# Fitting a nanobody to a charged helical face

A surface rich in charged side chains is awkward to bind, because each charge that a partner covers loses water and needs something in exchange. The target here, a hemerythrin-like domain-containing protein from Bacteroidota, poses that problem on helices where lysines and carboxylates lie among hydrophobic residues. All structures and binding effects below are computed, not measured.

Target sequence: MAKKLINWTERYSVFYDEIDKQHKKLIDMINELYDSFSNGKANEVLEEILLRMIKYTDYHFKTEEKYFAKYSFSDEKAHIKEHEEFVLEVSKFYDDFKKKNLNLSYEVMNFLRTWLLKHILGSDKKYTNEFKLKNIKEL

Starting nanobody: QVQLQESGGGLVQAGGSLRLSCAASGSDILYMSMGWYRQAPGKQREFVAISLRKGTIYAGSVKGRFTISRDNAKNTVYLQMNSLEPEDTAVYYCNVSDGGEDYWGQGTQVTVSA

Modelled complex:
């Protein structure tokens, strides 16, 4: 039975289907990493999942930032800074993981979960609420 | 559908340099993740480098020696390989990802002689 770190609930919805689908995909990748880690998979397997997750995160952030520019999101700079800081943090973790200075751990898994959920429930809802007030029905 | 064509591989002596190119067609790759992987005979394909919107990630074995870059106007990603070692001998593959699909080139052979 696959172990899940995050179970999607509708409280995580940010109204727009495209963004919800991408958030669900990120959650699936975090759950895949968690399941493989919890089952003691080899570092090569964990590395592959982590790299796929990083690539998808970059794609997801580009999607949101495209819409920030298109619809003139008022807090665009702060939100982009959050995106950049997360990518830097995960890149540092990846570098340390490859040098064997840091193994994947429950603390790292909890960081990924906590950051993602806080970002969705806080910063992402800020922009999607602004878009709703601007009567933007679909992205 | 994205199609990828690698070029620039070849035979080089240890300590030398090569520049690999990956030309993309079929879609604009500006918004995609782009990277390089390699596969030595009898081994699994391994990560080399990824170009992100902000920043890059390198495998530990190539960091400081290899540089990934992109030219969005030419729809092309590059891998500059310096200080090559025999252990760098492999088929090098370009990878582009659009979040749902991974696209791979056919590969280009790099052989580093002692």
């Amino acid at each position: 039975m696959a172990k899940k770190l995050i179970n999607w609930t509708e409280r995580y919805s940010v109204f727009y289907d495209e963004i919800d689908k991408q958030h669900k995909k990120l959650i699936d990748m975090i759950n895949e990493l968690y399941d493989s880690f919890s089952n003691g998979k080899a570092n090569e397997v964990l590395e592959e999942i982590l790299l796929r997750m990083i690539k998808y995160t970059d794609y997801h952030f580009k999607t949101e930032e495209k819409y920030f520019a298109k619809y003139s999101f008022s807090d665009e700079k702060a939100h982009i800074k959050e995106h950049e800081e997360f990518v830097l943090e995960v890149s540092k973790f990846y570098d340390d993981f490859k040098k064997k200075n840091l193994n994947l751990s429950y603390e790292v898994m909890n960081f990924l979960r906590t950051w993602l959920l806080k970002h969705i429930l806080g910063s992402d809802k800020k922009y999607t609420n602004e878009f709703k007030l601007k009567n933007i029905k679909e992205l | 559908q994205v199609q990828l064509q690698e070029s620039g591989g070849g035979l080089v002596q240890a300590g030398g340099s090569l520049r690999l190119s990956c030309a993309a067609s079929g879609s604009d790759i500006l918004y995609m993740s782009m990277g390089w992987y390699r596969q030595a005979p009898g081994k699994q394909r391994e990560f080399v480098a990824i170009s992100l919107r902000k920043g890059t990630i390198y495998a530990g074995s190539v960091k400081g020696r290899f540089t990934i870059s992109r030219d969005n106007a030419k729809n092309t990603v590059y891998l500059q390989m310096n200080s090559l070692e025999p252990e760098d001998t492999a088929v090098y593959y370009c990878n582009v990802s659009d979040g749902g699909e991974d696209y791979w080139g056919q590969g280009t052979q790099v052989t580093v002689s002692a």

Numbering runs sequentially along each chain rather than by an antibody scheme, and mutations are always in the binder.

At the start, binder Ser33, Ile50, Asn95 and Asp102 surround target Lys55. In CDR2, Arg53 and Lys54 form salt bridges with target Glu65 and Glu84, respectively. Binder Phe47, Leu52 and Ile57 cover a hydrophobic patch that includes target Leu51, Ile54 and Tyr94.

## 1. Ser33Tyr/Asp102Glu

The predicted consequence of Ser33Tyr/Asp102Glu is a large loss of binding against the starting design. Ser33 in CDR1 hydrogen-bonds to the backbone of target Lys55, and Asp102 in CDR3 pairs with that lysine's charge. The mutant cannot be placed reliably on the target. Crowding by the tyrosine is plausible, but either mutation could be responsible.

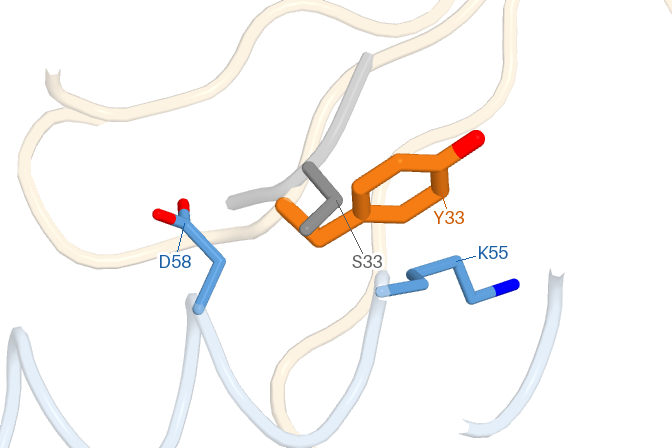
Ser33Tyr near target Lys55 and Asp58, with the old side chain gray, the new one orange and target residues blue. Here and below, any dashes link polar atoms that lie close in one sampled model; the discussion ignores those that don't recur across predictions.

## 2. Tyr31Asp/Met32Leu

If tested, Tyr31Asp/Met32Leu is expected to come out far ahead of the starting design. Both CDR1 positions only graze the target, before and after. Elsewhere, binder Arg53 gains packing, a hydrogen bond and a salt bridge with target Asp58, and binder Ser33 switches its hydrogen bond from target Lys55 to Asp58. Framework Arg70 also stops crowding the like charge of target Lys62. The benefit therefore looks indirect, and both mutations are carried forward.

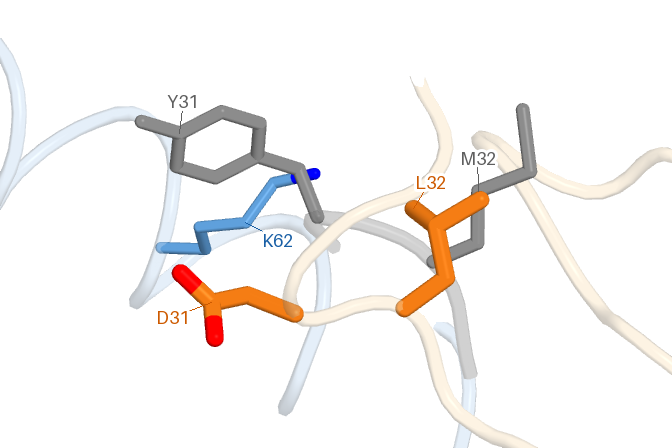
Tyr31Asp/Met32Leu beside target Lys62.

## 3. Ser33Glu

Versus the best design so far, Ser33Glu is predicted to be a much weaker binder. The serine hydroxyl hydrogen-bonds to target Asp58. Glutamate makes more contact, even bonding to the backbone of target Tyr59, but it sets a negative charge beside Asp58. Repulsion and added bulk probably outweigh what it gains.

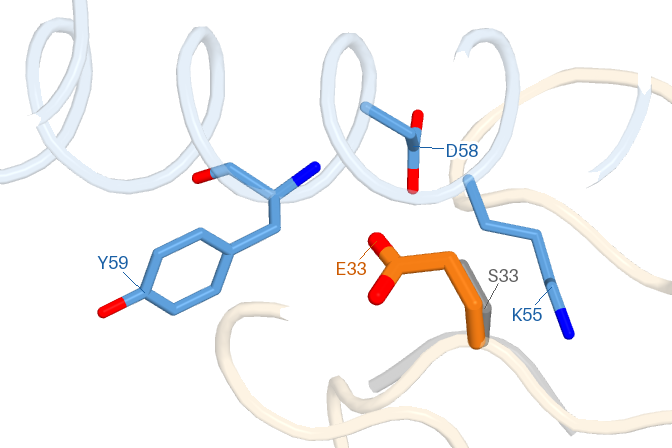
Ser33Glu with target Lys55, Asp58 and Tyr59.

## 4. Ser33Pro/Arg53Ile

For Ser33Pro/Arg53Ile, the computed result is a loss of binding. Proline rests against target Lys55 and Asp58 but has no hydroxyl to offer. Ile53 keeps its backbone hydrogen bond to target Asp58 while giving up arginine's salt bridges to Asp58 and Glu65. Each mutation removes polar contacts, so the cost cannot be assigned to one.

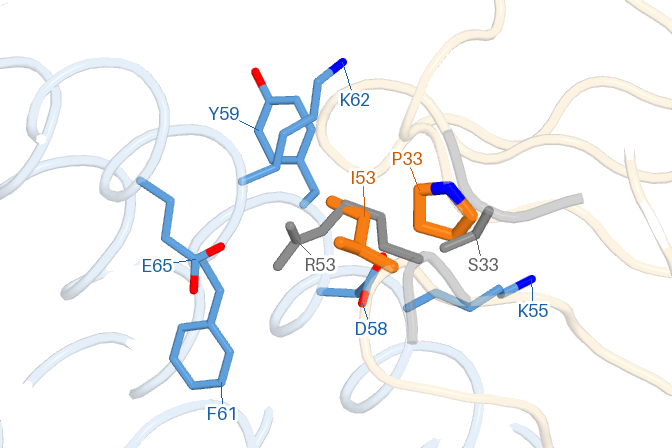
Ser33Pro/Arg53Ile with target residues including Lys55, Asp58, Lys62 and Glu65.

## 5. Asn95Phe/Asp98Ala

Asn95Phe/Asp98Ala, in CDR3, is expected to fall behind the best design so far. Phenylalanine replaces the hydrogen bond to target Lys55 with packing, and framework Tyr37 loses its bond to the same lysine. Asp98 only brushes target Tyr59, and alanine makes no lasting contact. A likely cost is that the lysine's ammonium group is left short of polar partners.

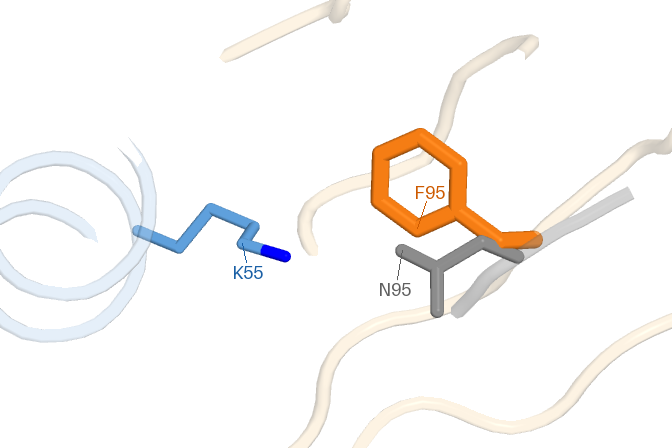
Asn95Phe beside target Lys55.

## 6. Arg53Asn/Gly99Met

Arg53Asn/Gly99Met is modelled as binding about as well as the best design so far, and is not kept. Asn53 lacks arginine's salt bridges but still hydrogen-bonds to target Asp58, while binder Lys54 moves its salt bridge from target Glu84 to Glu65. In CDR3, Met99 settles against target Tyr59. These gains and losses may simply cancel.

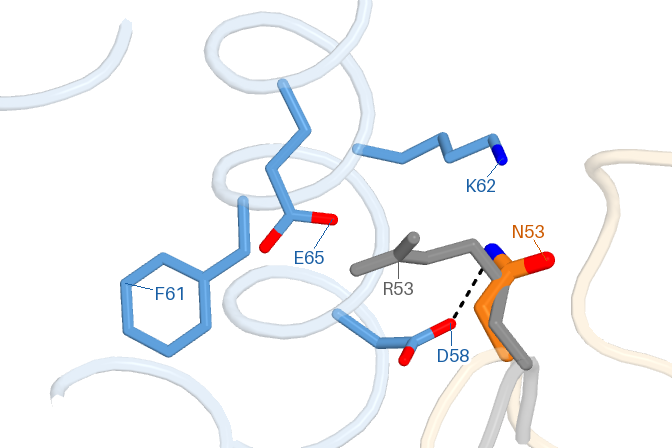
Arg53Asn with target Asp58, Phe61, Lys62 and Glu65.

## 7. Lys54Asn/Ser97Trp

Lys54Asn/Ser97Trp brings a large predicted loss of binding. It removes both the CDR2 charge that pairs with target Glu84 and the CDR3 hydroxyl that bonds to target Lys55. No trustworthy complex emerges, so it remains a guess that tryptophan is too large for the space around that lysine.

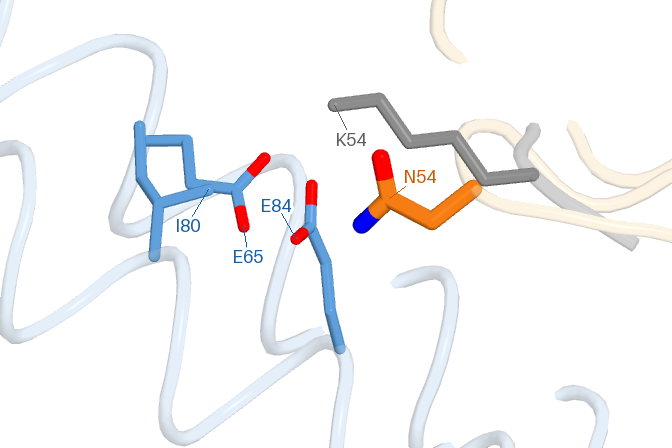
Lys54Asn near target Glu65, Ile80 and Glu84.

## 8. Leu30Phe

In a test, Leu30Phe would be expected to finish level with the best design so far. Leu30 in CDR1 scarcely reaches target Lys62, and phenylalanine finds no stable contact. This side chain seems to contribute little to the interface, and leucine stays.

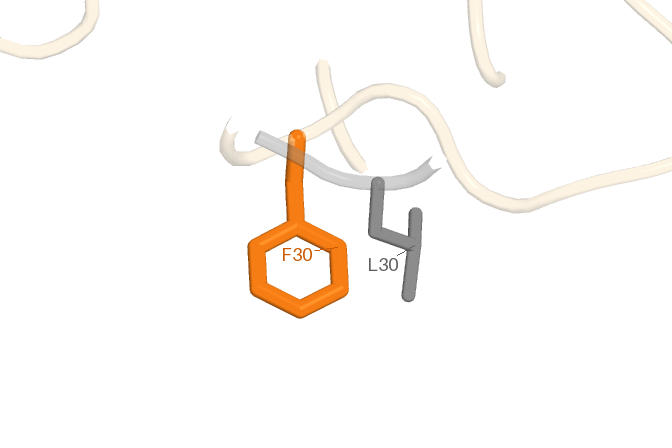
Leu30Phe, with no target residue close enough to draw.

## 9. Leu52Phe/Asp102Asn

Against the best design so far, Leu52Phe/Asp102Asn is predicted to bind far more weakly. Leu52 in CDR2 lies against target Ile54 and Asp58, and binder Asp102 forms a salt bridge with target Lys55. The mutant has no dependable binding geometry to inspect. The rigid ring may fit poorly, the lost charge may matter, or both.

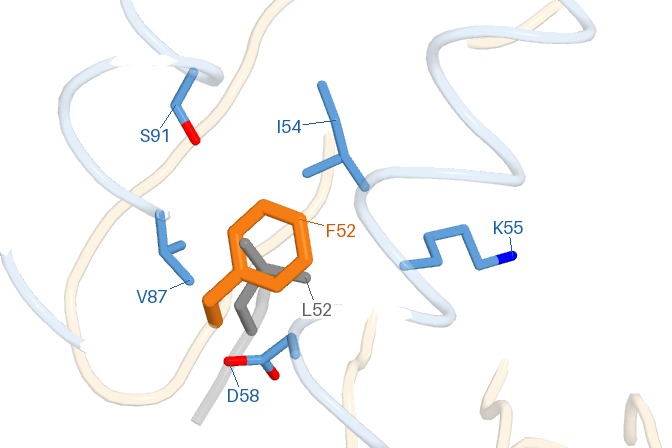
Leu52Phe among target Ile54, Lys55, Asp58, Val87 and Ser91.

## 10. Ser97Ala

Ser97Ala makes essentially no difference to computed binding, and is not kept. Alanine loses the hydrogen bond to target Lys55 but still sits against it. This hydroxyl appears dispensable, perhaps because binder Tyr37, Asn95 and Asp102 already satisfy the lysine.

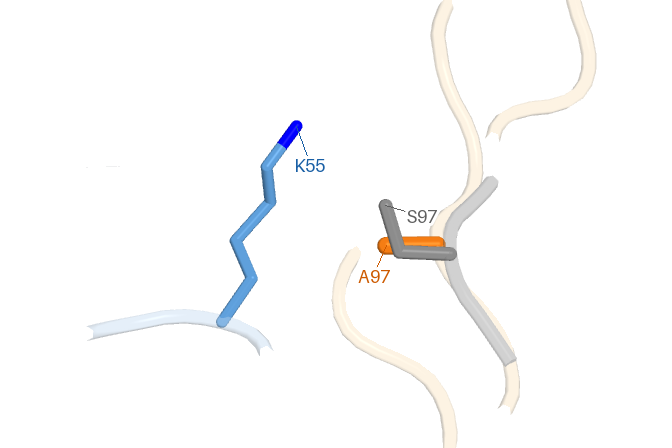
Ser97Ala beside target Lys55.

## 11. Ser33Leu/Tyr58Ser

Ser33Leu/Tyr58Ser is expected to trail the best design so far by a wide margin. Leucine covers target Asp58 without replacing serine's hydrogen bond. In CDR2, Tyr58 only skims target Tyr94, yet in the mutant framework Phe47 loses its packing against that ring. Both the polar and the hydrophobic regions are disturbed, and either could account for the drop.

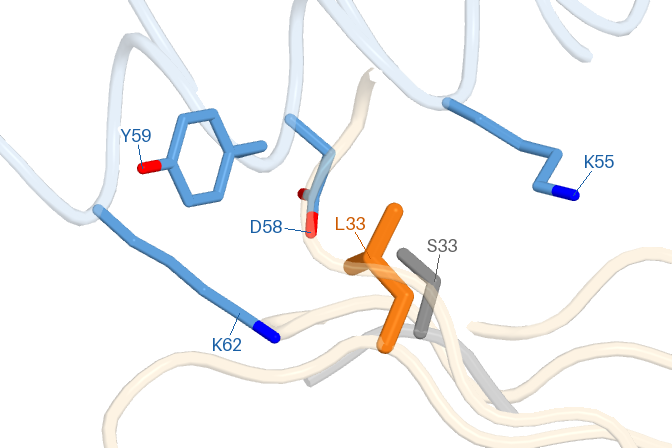
Ser33Leu with target Lys55, Asp58, Tyr59 and Lys62.

## 12. Asp31Met/Glu101Arg

Versus the best design so far, Asp31Met/Glu101Arg is predicted to be the stronger binder. Where Asp31 hardly meets target Lys62, methionine lies across Tyr59, Lys62 and Thr63, a ring, methylenes and a methyl group that suit a flexible nonpolar chain. The backbones of binder Leu30 and Leu32 now hydrogen-bond to target Lys62.

This apparently outweighs binder Arg53 losing its salt bridge to target Asp58 and framework Arg70 again approaching target Lys62. Position 101 in CDR3 makes no steady contact in either form, though its charge reversal could act at a distance. Both mutations are carried forward.

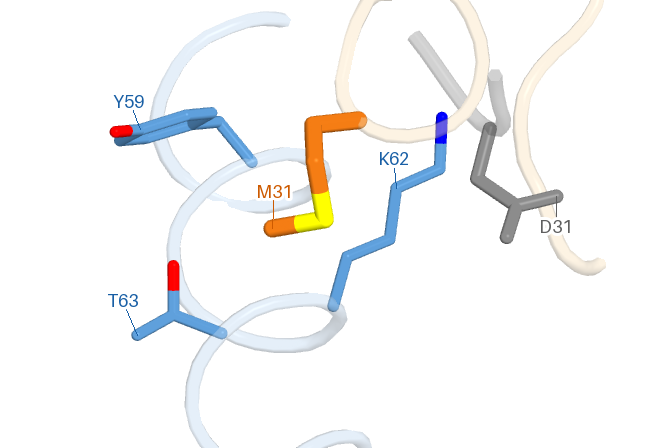
Asp31Met with target Tyr59, Lys62 and Thr63, the old binder superimposed on the new pose.

## 13. Leu32Gln/Leu52Arg

The modelled effect of Leu32Gln/Leu52Arg is a large loss of binding. Binder Arg52 looks productive, staying against target Ile54 while adding a salt bridge to Asp58 and a hydrogen bond to Ser91. But CDR1 loses its backbone bonds to target Lys62, and binder Met31 leaves target Tyr59 and Thr63. The new polar contacts seem a poor trade for that grip.

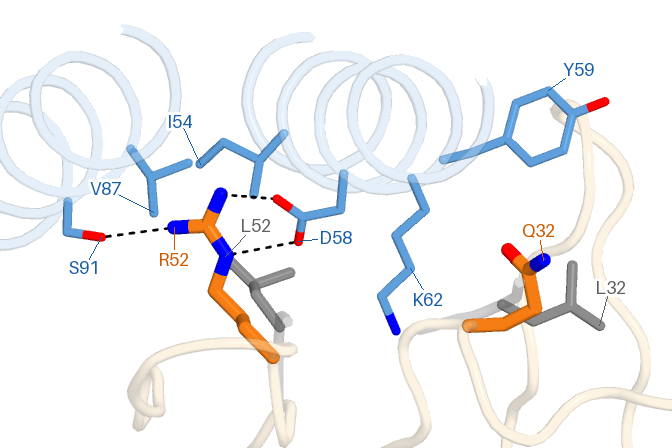
Leu32Gln/Leu52Arg with target residues including Ile54, Asp58, Lys62 and Ser91.

## 14. Ser97Leu/Gly99Leu

If tested, Ser97Leu/Gly99Leu is expected to land far behind the best design so far. Both original CDR3 residues touch the target only lightly. Leu97 now presses against target Lys55, Tyr56 and Tyr59, while Leu99 grazes Tyr59. Meanwhile binder Met31 comes off target Tyr59 and Thr63, and binder Leu30 loses its backbone bond. A bulkier CDR3 may be displacing CDR1.

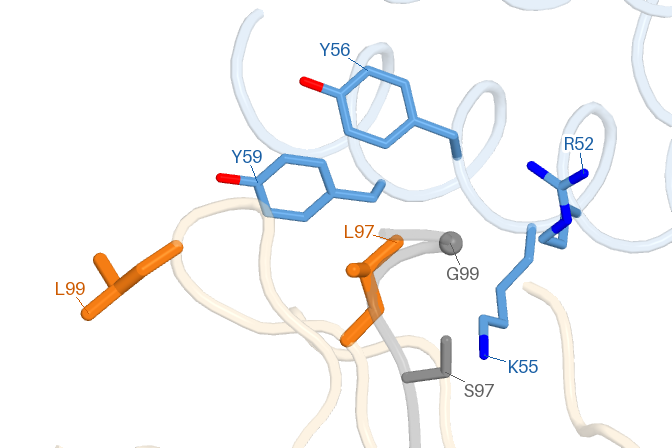
Ser97Leu/Gly99Leu with target Arg52, Lys55, Tyr56 and Tyr59.

## 15. Leu30Ile/Gly99Ser

Compared with the best design so far, Leu30Ile/Gly99Ser is a much weaker binder in the prediction. Ser99 gains packing and a hydrogen bond with target Tyr59, but binder Met31 and Asp98 both lose their hold on that ring. Ile30 also lacks the backbone bond to target Lys62. Competition for the tyrosine could explain this, as could isoleucine's branching altering CDR1.

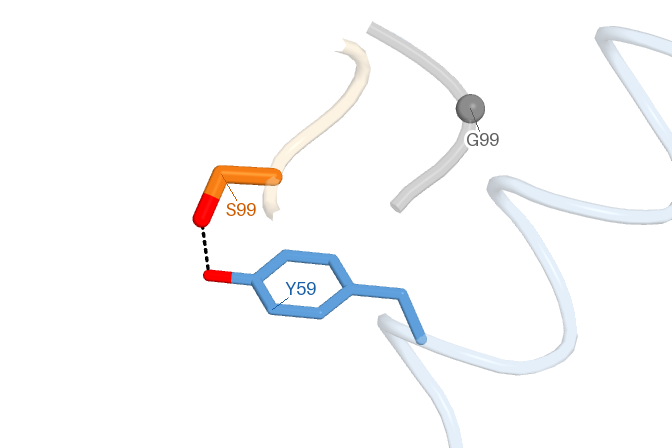
Gly99Ser beside target Tyr59, the old binder superimposed on the new pose.

## 16. Ile57Val/Asn95Tyr

Ile57Val/Asn95Tyr carries a large computed penalty for binding. Ile57 in CDR2 spans target Ile54, Ser91 and Tyr94, whereas the shorter valine reaches only Tyr94. Tyr95 still hydrogen-bonds to target Lys55, but with a much larger side chain. Thinner hydrophobic packing and crowding at the lysine are both plausible causes.

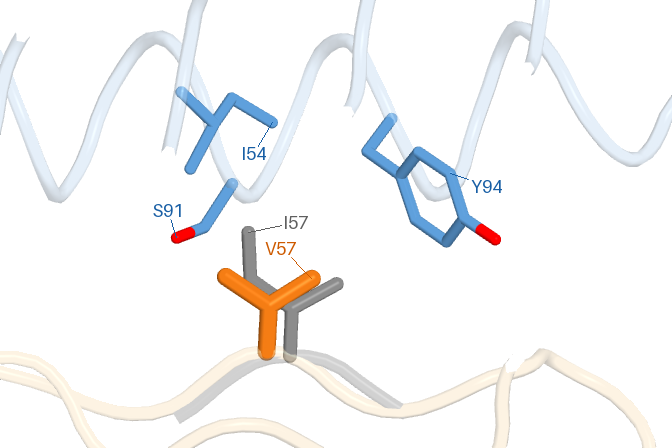
Ile57Val with target Ile54, Ser91 and Tyr94.

## 17. Lys54His

Lys54His is expected to come out ahead of the best design so far. The lysine engages target Glu84 through packing and a salt bridge. Histidine gives up the bridge, but hydrogen-bonds to target Glu65 and nestles among Glu65, His83, Glu84 and Val87. Binder Asp98 also gains a backbone-to-backbone bond with target Tyr56. A compact polar ring seems to suit this partly acidic, partly nonpolar spot better than a flexible cation, and the mutation is carried forward.

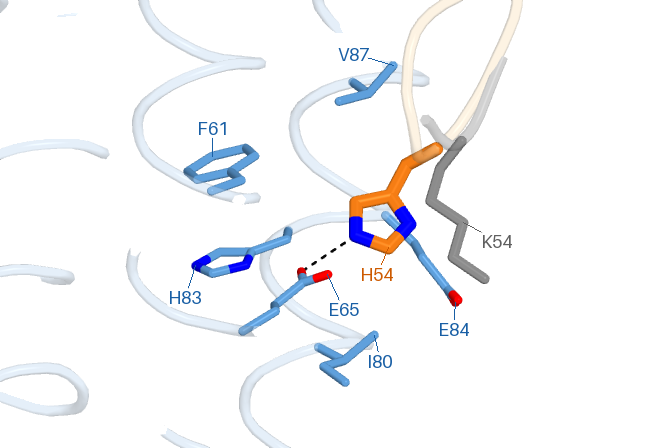
Lys54His with target residues including Glu65, His83, Glu84 and Val87.

## 18. Leu30Tyr/Gly55Ala

Versus the best design so far, Leu30Tyr/Gly55Ala is predicted to bind about equally well. Tyr30 preserves the bond to target Lys62, which runs through the binder's backbone. Ala55 in CDR2, like the glycine, only brushes the target near Val87. Neither side chain adds much, and neither is kept.

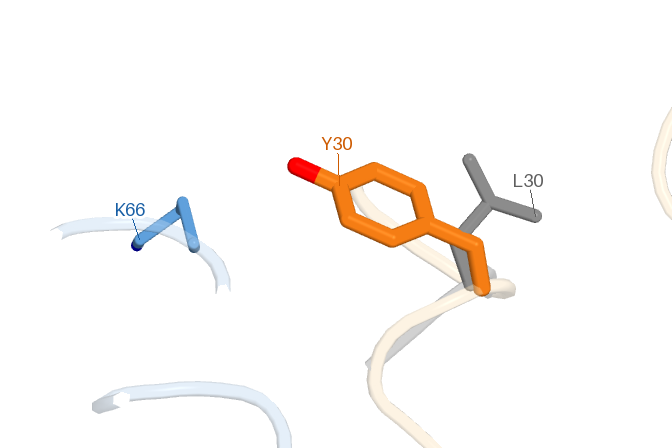
Leu30Tyr near target Lys66.

## What this target wants from a binder

The best design overall is Tyr31Met/Met32Leu/Lys54His/Glu101Arg. It is predicted to bind far better than the starting nanobody, and its interface is modelled with confidence.

Final sequence: QVQLQESGGGLVQAGGSLRLSCAASGSDILMLSMGWYRQAPGKQREFVAISLRHGTIYAGSVKGRFTISRDNAKNTVYLQMNSLEPEDTAVYYCNVSDGGRDYWGQGTQVTVSA

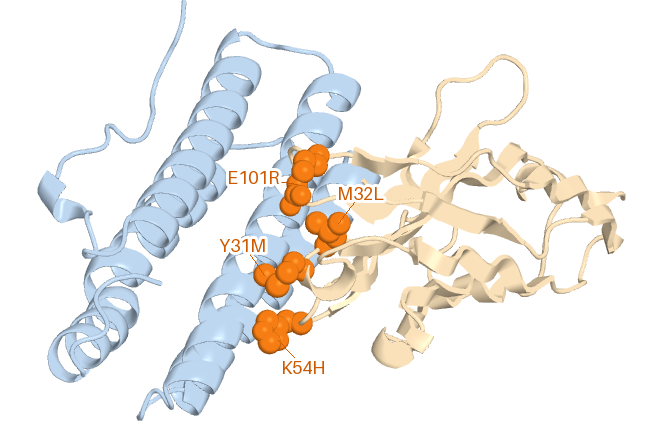
The final complex, with the target pale blue, the binder pale orange and side chains that differ from the start as orange spheres.

The predictions favor a flexible nonpolar side chain at binder position 31, lying across target Tyr59, Lys62 and Thr63 while the neighboring backbone bonds to Lys62. In CDR2 they favor histidine at 54 and a polar residue at 53 whose backbone bonds to target Asp58. Binder Phe47, Leu52 and Ile57 supply the hydrophobic cover. Target Lys55 is best met by polar partners such as binder Tyr37 and Asn95, with a small residue at 97.

They also favor keeping binder Ser33, since every mutant that replaces it fares worse, although only glutamate is tried alone. Aromatics at 95, larger residues at 52 or 97, a shorter one at 57 and replacements for Asp102 all look unfavorable, but that evidence comes from paired mutations. Above all, the predictions argue against new contacts that come at the expense of CDR1's hold around target Tyr59 and Lys62.